Scientist: The target is the TonB C-terminal domain-containing protein from Spirosoma pollinicola: MNPFGTYLRQNMKYPQAARQAQKEGKVFVNFIVNERGGIEEARVLKSLDSELDAEAVRLVQRMPAWTPGKVNGSVVACRYNLPIPFDL

The starting binder is this nanobody: QVQLQESGGGLVQAGGSLRLSCAVSGSLSDISDFDWYRQAPGKQRELVASLIDFSLKDYADSVKGRFTITRDNAKNTVYLQMNSLKPEDTAVYYCHAGNYERIFSADEGNYWGQGTQVTVSS

The predicted pose of the binder on its target:
Amino acid sequence: MNPFGTYLRQNMKYPQAARQAQKEGKVFVNFIVNERGGIEEARVLKSLDSELDAEAVRLVQRMPAWTPGKVNGSVVACRYNLPIPFDL
Amino acid sequence: QVQLQESGGGLVQAGGSLRLSCAVSGSLSDISDFDWYRQAPGKQRELVASLIDFSLKDYADSVKGRFTITRDNAKNTVYLQMNSLKPEDTAVYYCHAGNYERIFSADEGNYWGQGTQVTVSS
């Protein structure tokens, strides 16, 4: 099972102009998963298109709470990179 | 299951270079990212370098231009080339592999090595 794929299928709002122009690809978003599993400091690392970039950031910011990272049993804040695929 | 083993740490003078290696074994089919983290005494573990989706490289600002992450697919090994080392680079360095696109967890689906000590003398 792929919870991330399910999240994208249920929540993605493919921008109409990008769909009409048949723009596809990946937007890479960098963000922090804080010690409570919340998402902070989301930013685009590898741009694809301004409208697709904006949708990618929106999707990351609206993700459900993550299970926080642990090092030796202790919760830590971690920075992550996540490719957001846009496929028609 | 993925297993990671770091090597190549040691003592080096400021301005020097080291190359860290991370041997990767096990099933790699679900791994999308390789990263190097470091942890100095009394500090939180920080992300230093990432190899994202096997191609995109990203670095912490404090190491840009000095560190380079690479991968050798034939040897299943990820490297961190560290040049122009500074005393503030002293830390335990950890190799990390993950599949962030498949689950909402910074714990499950994440694999860590045991760490290798890098000490940079002034």

How does it sit?

Colleague: The predictions can't place it reliably on the target. Every structure and binding outcome we discuss is computed, not measured. Numbering runs sequentially along each chain, without any antibody scheme.

Scientist: Does Ile52→Thr/Asp58→Gly, in the binder's CDR2, leave binding unchanged?

Colleague: No, predicted binding goes down. Neither version settles into a dependable pose, so contacts can't explain why. The starting design remains our baseline.

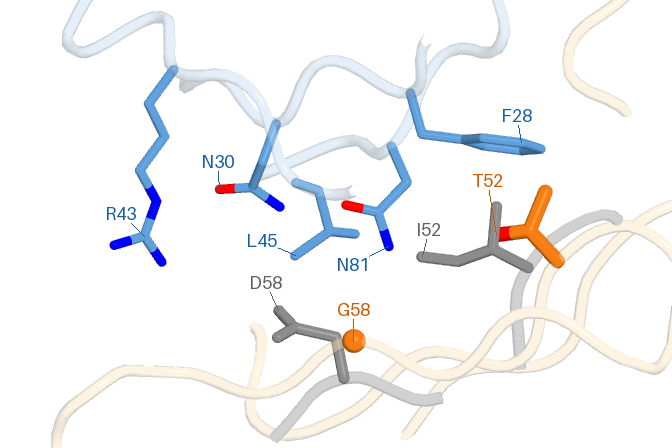
Ile52→Thr/Asp58→Gly with target Phe28, Leu45 and Asn81; in close-ups, old side chains are gray, new ones orange and target residues blue. In every panel, a dashed line is a polar contact in that particular model; the text counts only contacts that most of the models share.

Scientist: Would ordering Leu56→Phe/Glu101→Ser give me a better binder?

Colleague: Yes, a better predicted binder, and the new baseline. A pose emerges, with Phe56 in CDR2 against target Leu45 and Ser101 in CDR3 against target Trp66. A larger hydrophobic face and a smaller, uncharged residue could each suit those nonpolar neighbours.

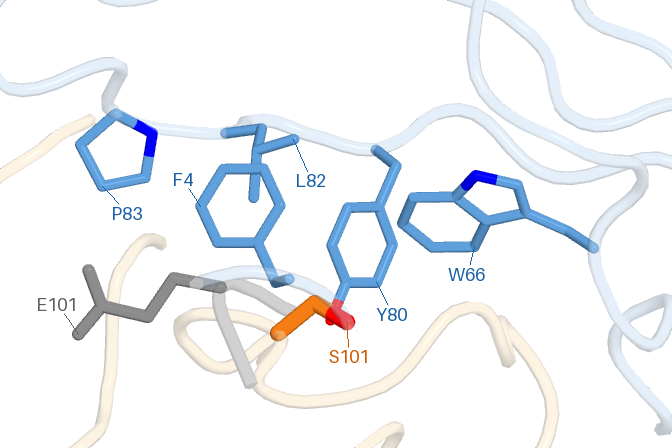
Glu101→Ser with target Phe4, Trp66 and Leu82.

Scientist: Is Asp53→Phe/Ser101→Leu harmful or helpful to the complex?

Colleague: Very harmful, the predictions say. In the baseline, Asp53 in CDR2 rests against target Phe28, and Ser101 against target Trp66. The mutant has no reliable placement, perhaps because one or both larger side chains don't fit.

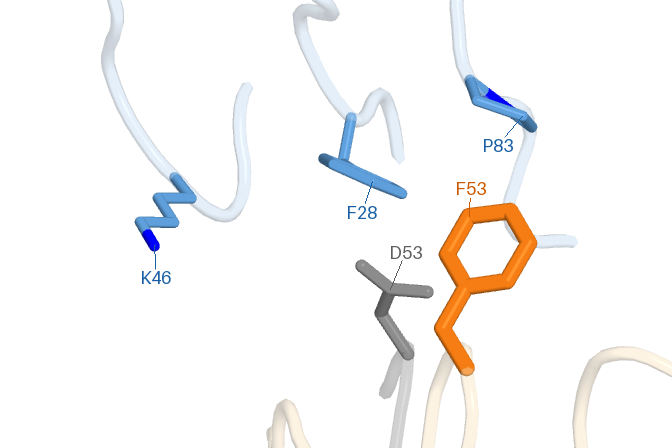
Asp53→Phe with target Phe28, Lys46 and Pro83.

Scientist: Does Ser105→Asn/Glu108→Ile, in CDR3, sacrifice binding strength?

Colleague: Yes, predicted strength is sacrificed. Ser105 only grazes target Trp66 and Thr67, and Glu108 has no consistent partner, yet the pose becomes uncertain. Such light contacts don't explain the loss.

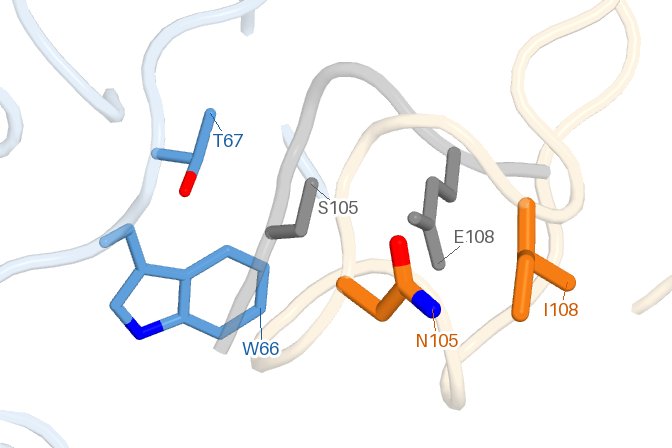
Ser105→Asn/Glu108→Ile, laid onto the earlier pose, with target Trp66 and Thr67.

Scientist: Does Arg102→Pro/Ser105→Gly strengthen or weaken the complex?

Colleague: It weakens the modelled complex. Arg102 lies against target Asn2 in the baseline, but the mutant can't be placed with confidence. Proline restricts a backbone and glycine loosens it, so either might disturb CDR3.

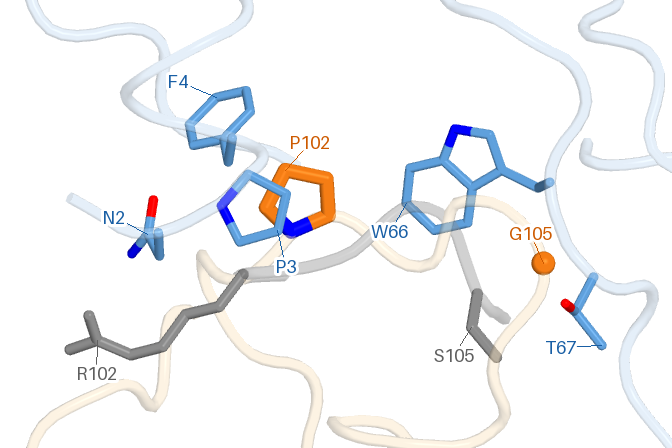
Arg102→Pro/Ser105→Gly with target Asn2, Trp66 and Thr67.

Scientist: Does Asp33→Thr/Asp107→Gly favour binding or disfavour it?

Colleague: Neither, going by the predictions, so the baseline stays. Position 33 in CDR1 still brushes target Asn81 and now Pro83 too, while position 107 trades target Lys70 for a light touch on Thr67. CDR2 gains contacts, but CDR3 loses backbone hydrogen bonds to that threonine, and these may cancel.

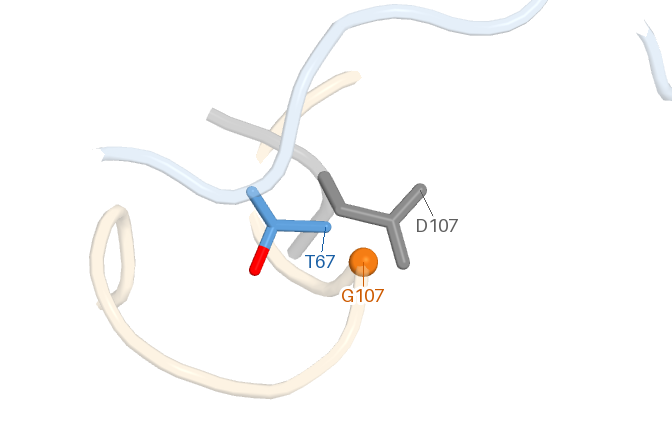
Asp107→Gly with target Thr67, the old binder laid onto the new pose.

Scientist: Does Gly98→Leu/Asn110→Gln, in CDR3, leave binding unchanged?

Colleague: No, predicted binding goes up, and this becomes the baseline. Asn110 only skims target Tyr80, whereas the longer glutamine lies against it and forms a hydrogen bond. Leu98 lightly meets target Asn81 and Leu82, where glycine has no regular contact. The pose also shifts, bringing binder Ile52, Asp53 and Phe56 onto target Pro83, Lys26 and Phe28 respectively. Neither edit can take sole credit.

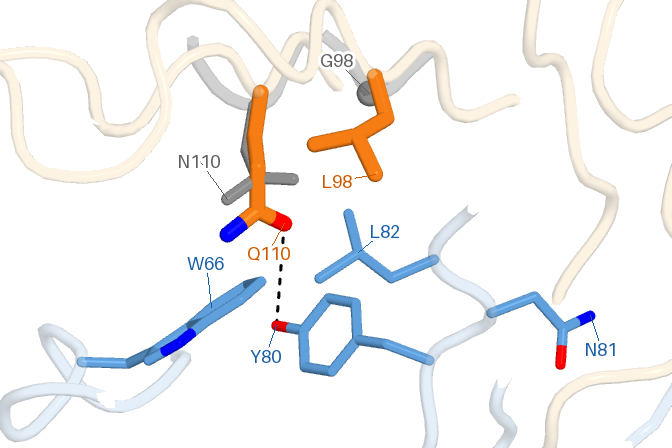
Gly98→Leu/Asn110→Gln with target Tyr80, Asn81 and Leu82, the old binder laid onto the new pose.

Scientist: Would ordering Phe104→Tyr give me a better binder than I have now?

Colleague: No, a worse one is predicted. Phe104 in CDR3 nestles among target Pro3, Phe4, Tyr7, Met63, Pro64 and Trp66. Tyrosine gains a backbone hydrogen bond to target Thr67 but loses Tyr7 and Met63. I infer that this hydrophobic patch accommodates the added hydroxyl poorly.

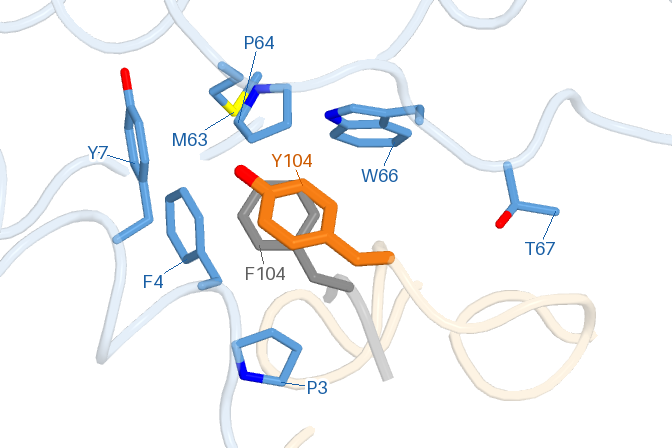
Phe104→Tyr with target Phe4, Tyr7, Met63 and Trp66.

Scientist: Is Ser105→Arg harmful or helpful?

Colleague: Harmful, as modelled. Position 105 exchanges a glancing contact with target Pro3 for a backbone hydrogen bond to Thr67, while binder Glu108 leaves that threonine. The contacts give no clear cause.

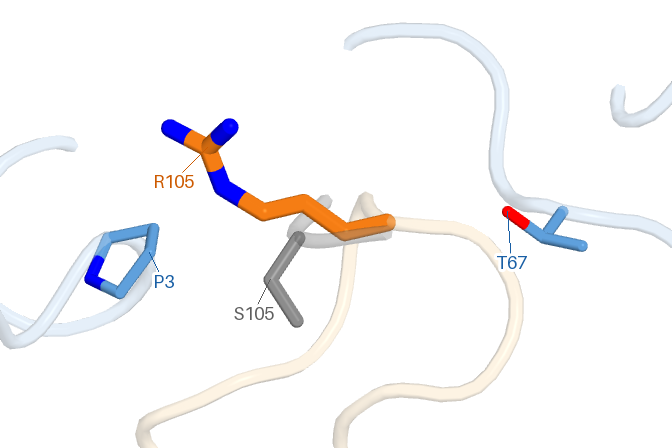
Ser105→Arg with target Pro3 and Thr67, the old binder laid onto the new pose.

Scientist: Does Asp33→Thr on its own sacrifice binding strength?

Colleague: No, predicted strength improves greatly, and we carry it forward. Both residues just brush target Asn81 and Pro83, so the gain may be indirect, from removing a charge at the interface. Elsewhere, binder Ser101 forms a backbone-to-backbone hydrogen bond with target Phe4, Arg102 reaches target Met1, and Ser32 replaces Tyr100 against target Pro83. The earlier neutral mutant with this edit has a different baseline and also changes Asp107.

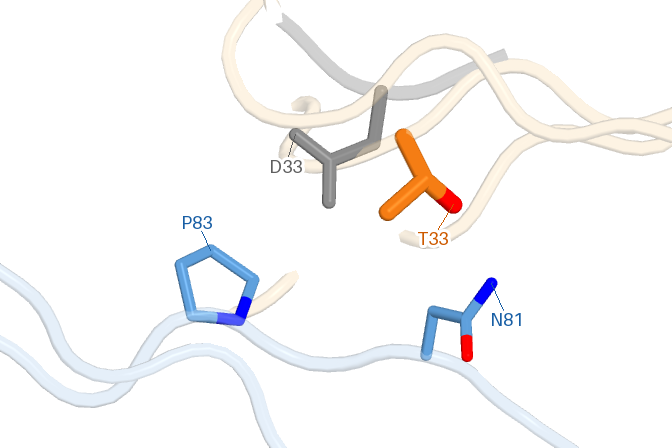
Asp33→Thr with target Asn81 and Pro83.

Scientist: Does Ile31→Leu/Ile103→Leu strengthen or weaken the complex?

Colleague: It is predicted to weaken it. Position 31 in CDR1 has no lasting target contact either way. Ile103 in CDR3 fits against target Phe4, Trp66 and Leu82, and the differently branched leucine loses Leu82. Binder Ser101 also loses its backbone bond. Either edit could be responsible.

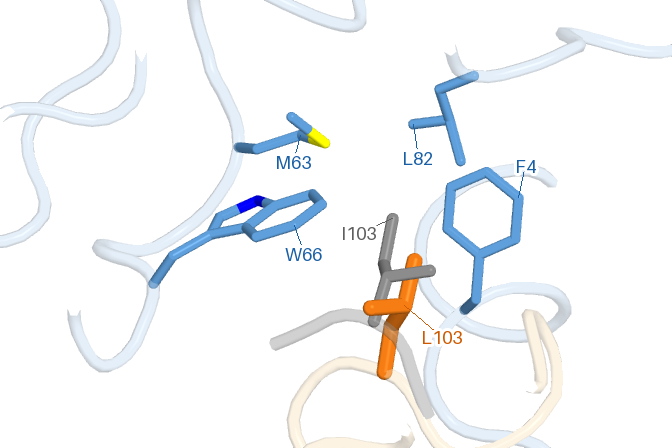
Ile103→Leu with target Phe4, Trp66 and Leu82.

Scientist: Does Phe56→Ile/Ser101→Thr favour binding or disfavour it?

Colleague: The predictions disfavour it. Phe56 spans target Phe28, Leu45 and Lys46, while the smaller isoleucine reaches only Phe28. Thr101 keeps serine's contact with target Asn2 but not its backbone bond to Phe4. Both losses may contribute.

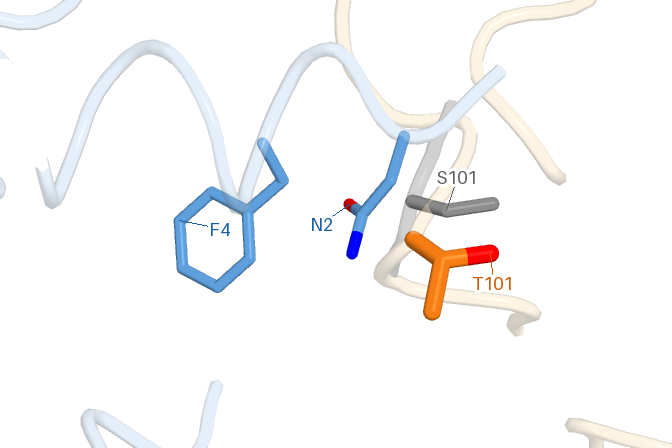
Ser101→Thr with target Asn2 and Phe4.

Scientist: Does Asp58→Val/Ile103→Asp leave binding unchanged?

Colleague: No, predicted binding falls sharply. Val58 touches target Leu45 just as aspartate does, but Asp103 abandons target Phe4, Trp66 and Leu82 for Pro3. Burying a charge among nonpolar side chains is costly, so I suspect position 103, though it isn't changed alone.

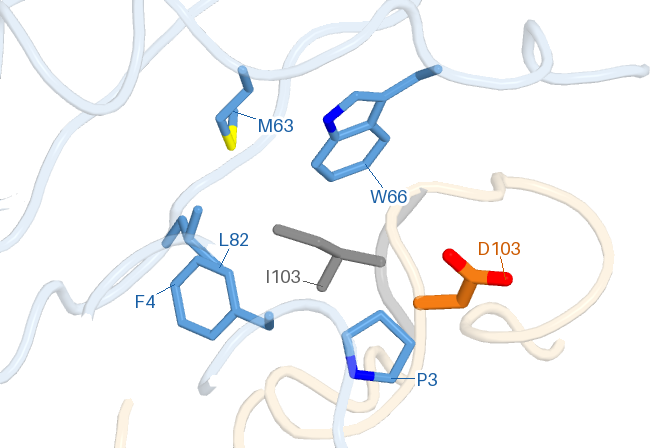
Ile103→Asp with target Pro3, Phe4, Trp66 and Leu82.

Scientist: Would ordering Ser32→Tyr/Phe56→Leu give me a better binder?

Colleague: No, a far worse one, by prediction. Tyr32 in CDR1 stays on target Pro83 and adds a hydrogen bond to Lys26, but Leu56 loses target Leu45. Binder Ser101 and Arg102 also lose their hydrogen bonds to target Phe4 and Met1. The new bond apparently can't compensate.

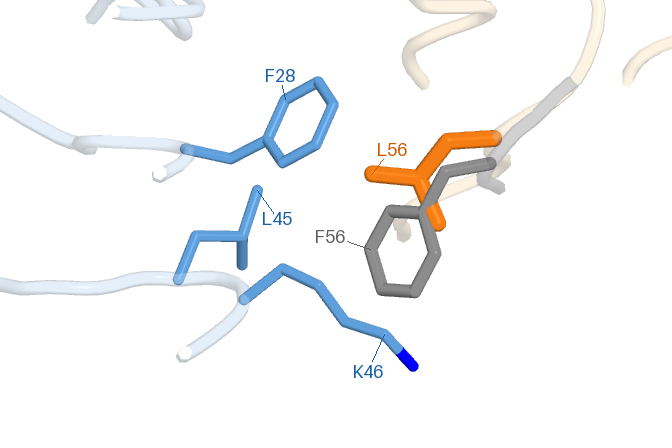
Phe56→Leu with target Phe28, Leu45 and Lys46.

Scientist: Is Ile103→Leu/Ala106→Gly harmful or helpful?

Colleague: Neither; it's computed to be roughly neutral, and the baseline stays. This time Leu103 keeps target Phe4, Trp66 and Leu82, so leucine can evidently fit. Ala106 skims the target's Thr67–Gly69 loop, whereas Gly106 makes a backbone hydrogen bond to Thr67. That may offset the backbone bonds lost at binder Ser101 and Phe104.

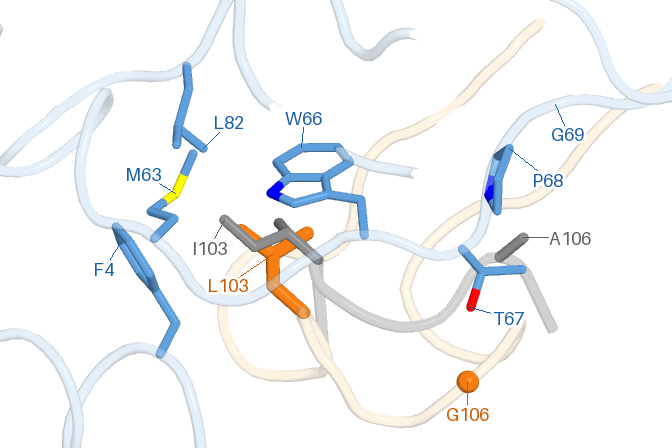
Ile103→Leu/Ala106→Gly with target Phe4, Trp66, Thr67 and Leu82.

Scientist: Does Phe56→Val/Ser101→Pro sacrifice binding strength?

Colleague: Yes, in the predictions it does. Val56 loses target Leu45. Pro101 settles against target Phe4, Trp66 and Leu82, but serine's backbone bond goes, and proline has no amide hydrogen to donate. The pose shifts too, pulling the binder's framework Tyr37 off target Cys78 and Arg79.

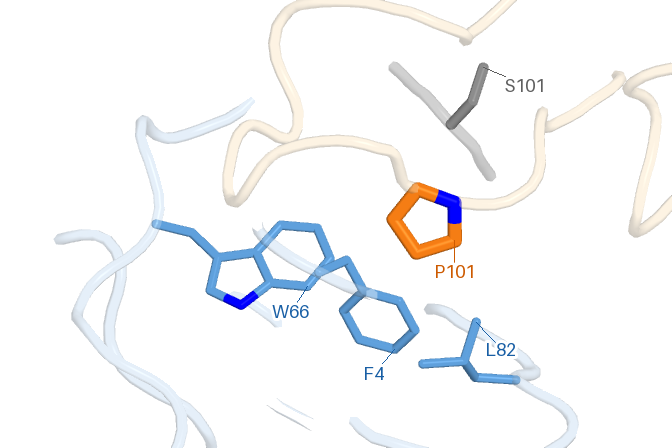
Ser101→Pro with target Phe4, Trp66 and Leu82, the old binder laid onto the new pose.

Scientist: Does Ser32→Asn/Gly109→Tyr strengthen or weaken the complex?

Colleague: It strengthens the modelled complex and becomes the baseline. Asn32 gives up serine's contact with target Pro83, while Tyr109 in CDR3 grazes target Trp66 and Thr67, where glycine has no steady partner. Binder Tyr100 moves onto target Leu82 and Pro83, but it does that in weaker mutants too, so the contacts don't fully explain the gain.

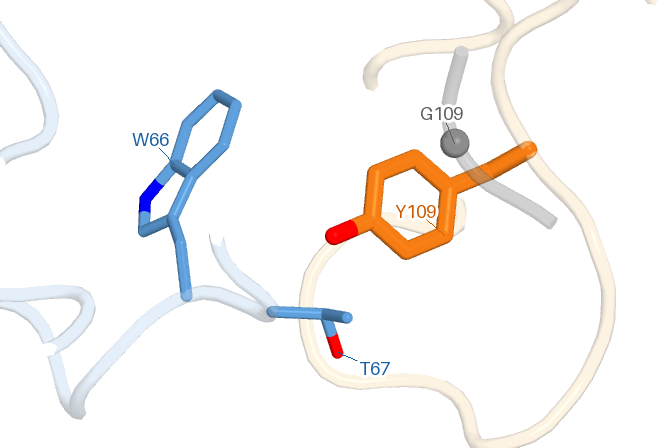
Gly109→Tyr with target Trp66 and Thr67.

Scientist: Which design is best overall?

Colleague: That one, carrying Ser32→Asn/Asp33→Thr/Leu56→Phe/Gly98→Leu/Glu101→Ser/Gly109→Tyr/Asn110→Gln. It is predicted to bind far better than the start, with a confidently modelled interface. Its sequence is: QVQLQESGGGLVQAGGSLRLSCAVSGSLSDINTFDWYRQAPGKQRELVASLIDFSFKDYADSVKGRFTITRDNAKNTVYLQMNSLKPEDTAVYYCHALNYSRIFSADEYQYWGQGTQVTVSS

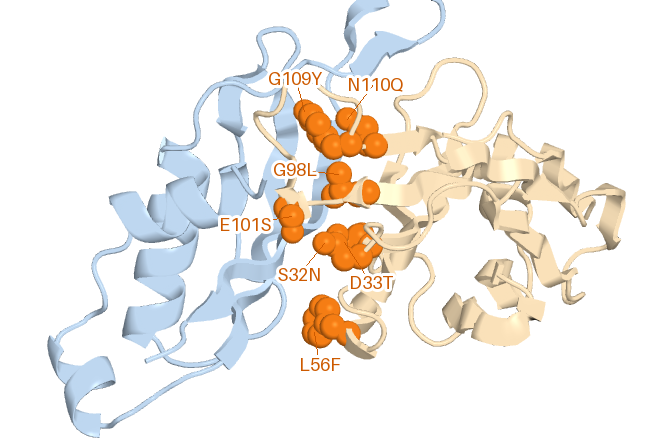
The whole final complex, with the target pale blue, the binder pale orange and side chains that differ from the start as orange spheres.

Scientist: So what does this target want from a binder?

Colleague: The predictions favour nonpolar CDR3 side chains on the patch around target Phe4 and Trp66: phenylalanine at binder position 104, and isoleucine, or sometimes leucine, at 103. Beside them, a small Ser101 bonds to the backbone of target Phe4, and Tyr100 covers target Leu82 and Pro83.

The target's strands take a mixture. Binder Ile52 and an aromatic Phe56 lie against target Phe28, and binder Asp53 forms a salt bridge with target Lys26. Binder Gln110, Ser50 and Tyr37 hydrogen-bond to target Tyr80, Asn81 and the Arg79 backbone respectively. At binder position 33, neutral threonine is favoured over aspartate.

The predictions argue against tyrosine at 104 and arginine at 105. From paired edits, and so less certainly, they also argue against a charge at 103, smaller aliphatic residues at 56, and anything bulkier than serine at 101. An extra hydrogen bond doesn't guarantee a gain, especially when hydrophobic packing is lost along the way.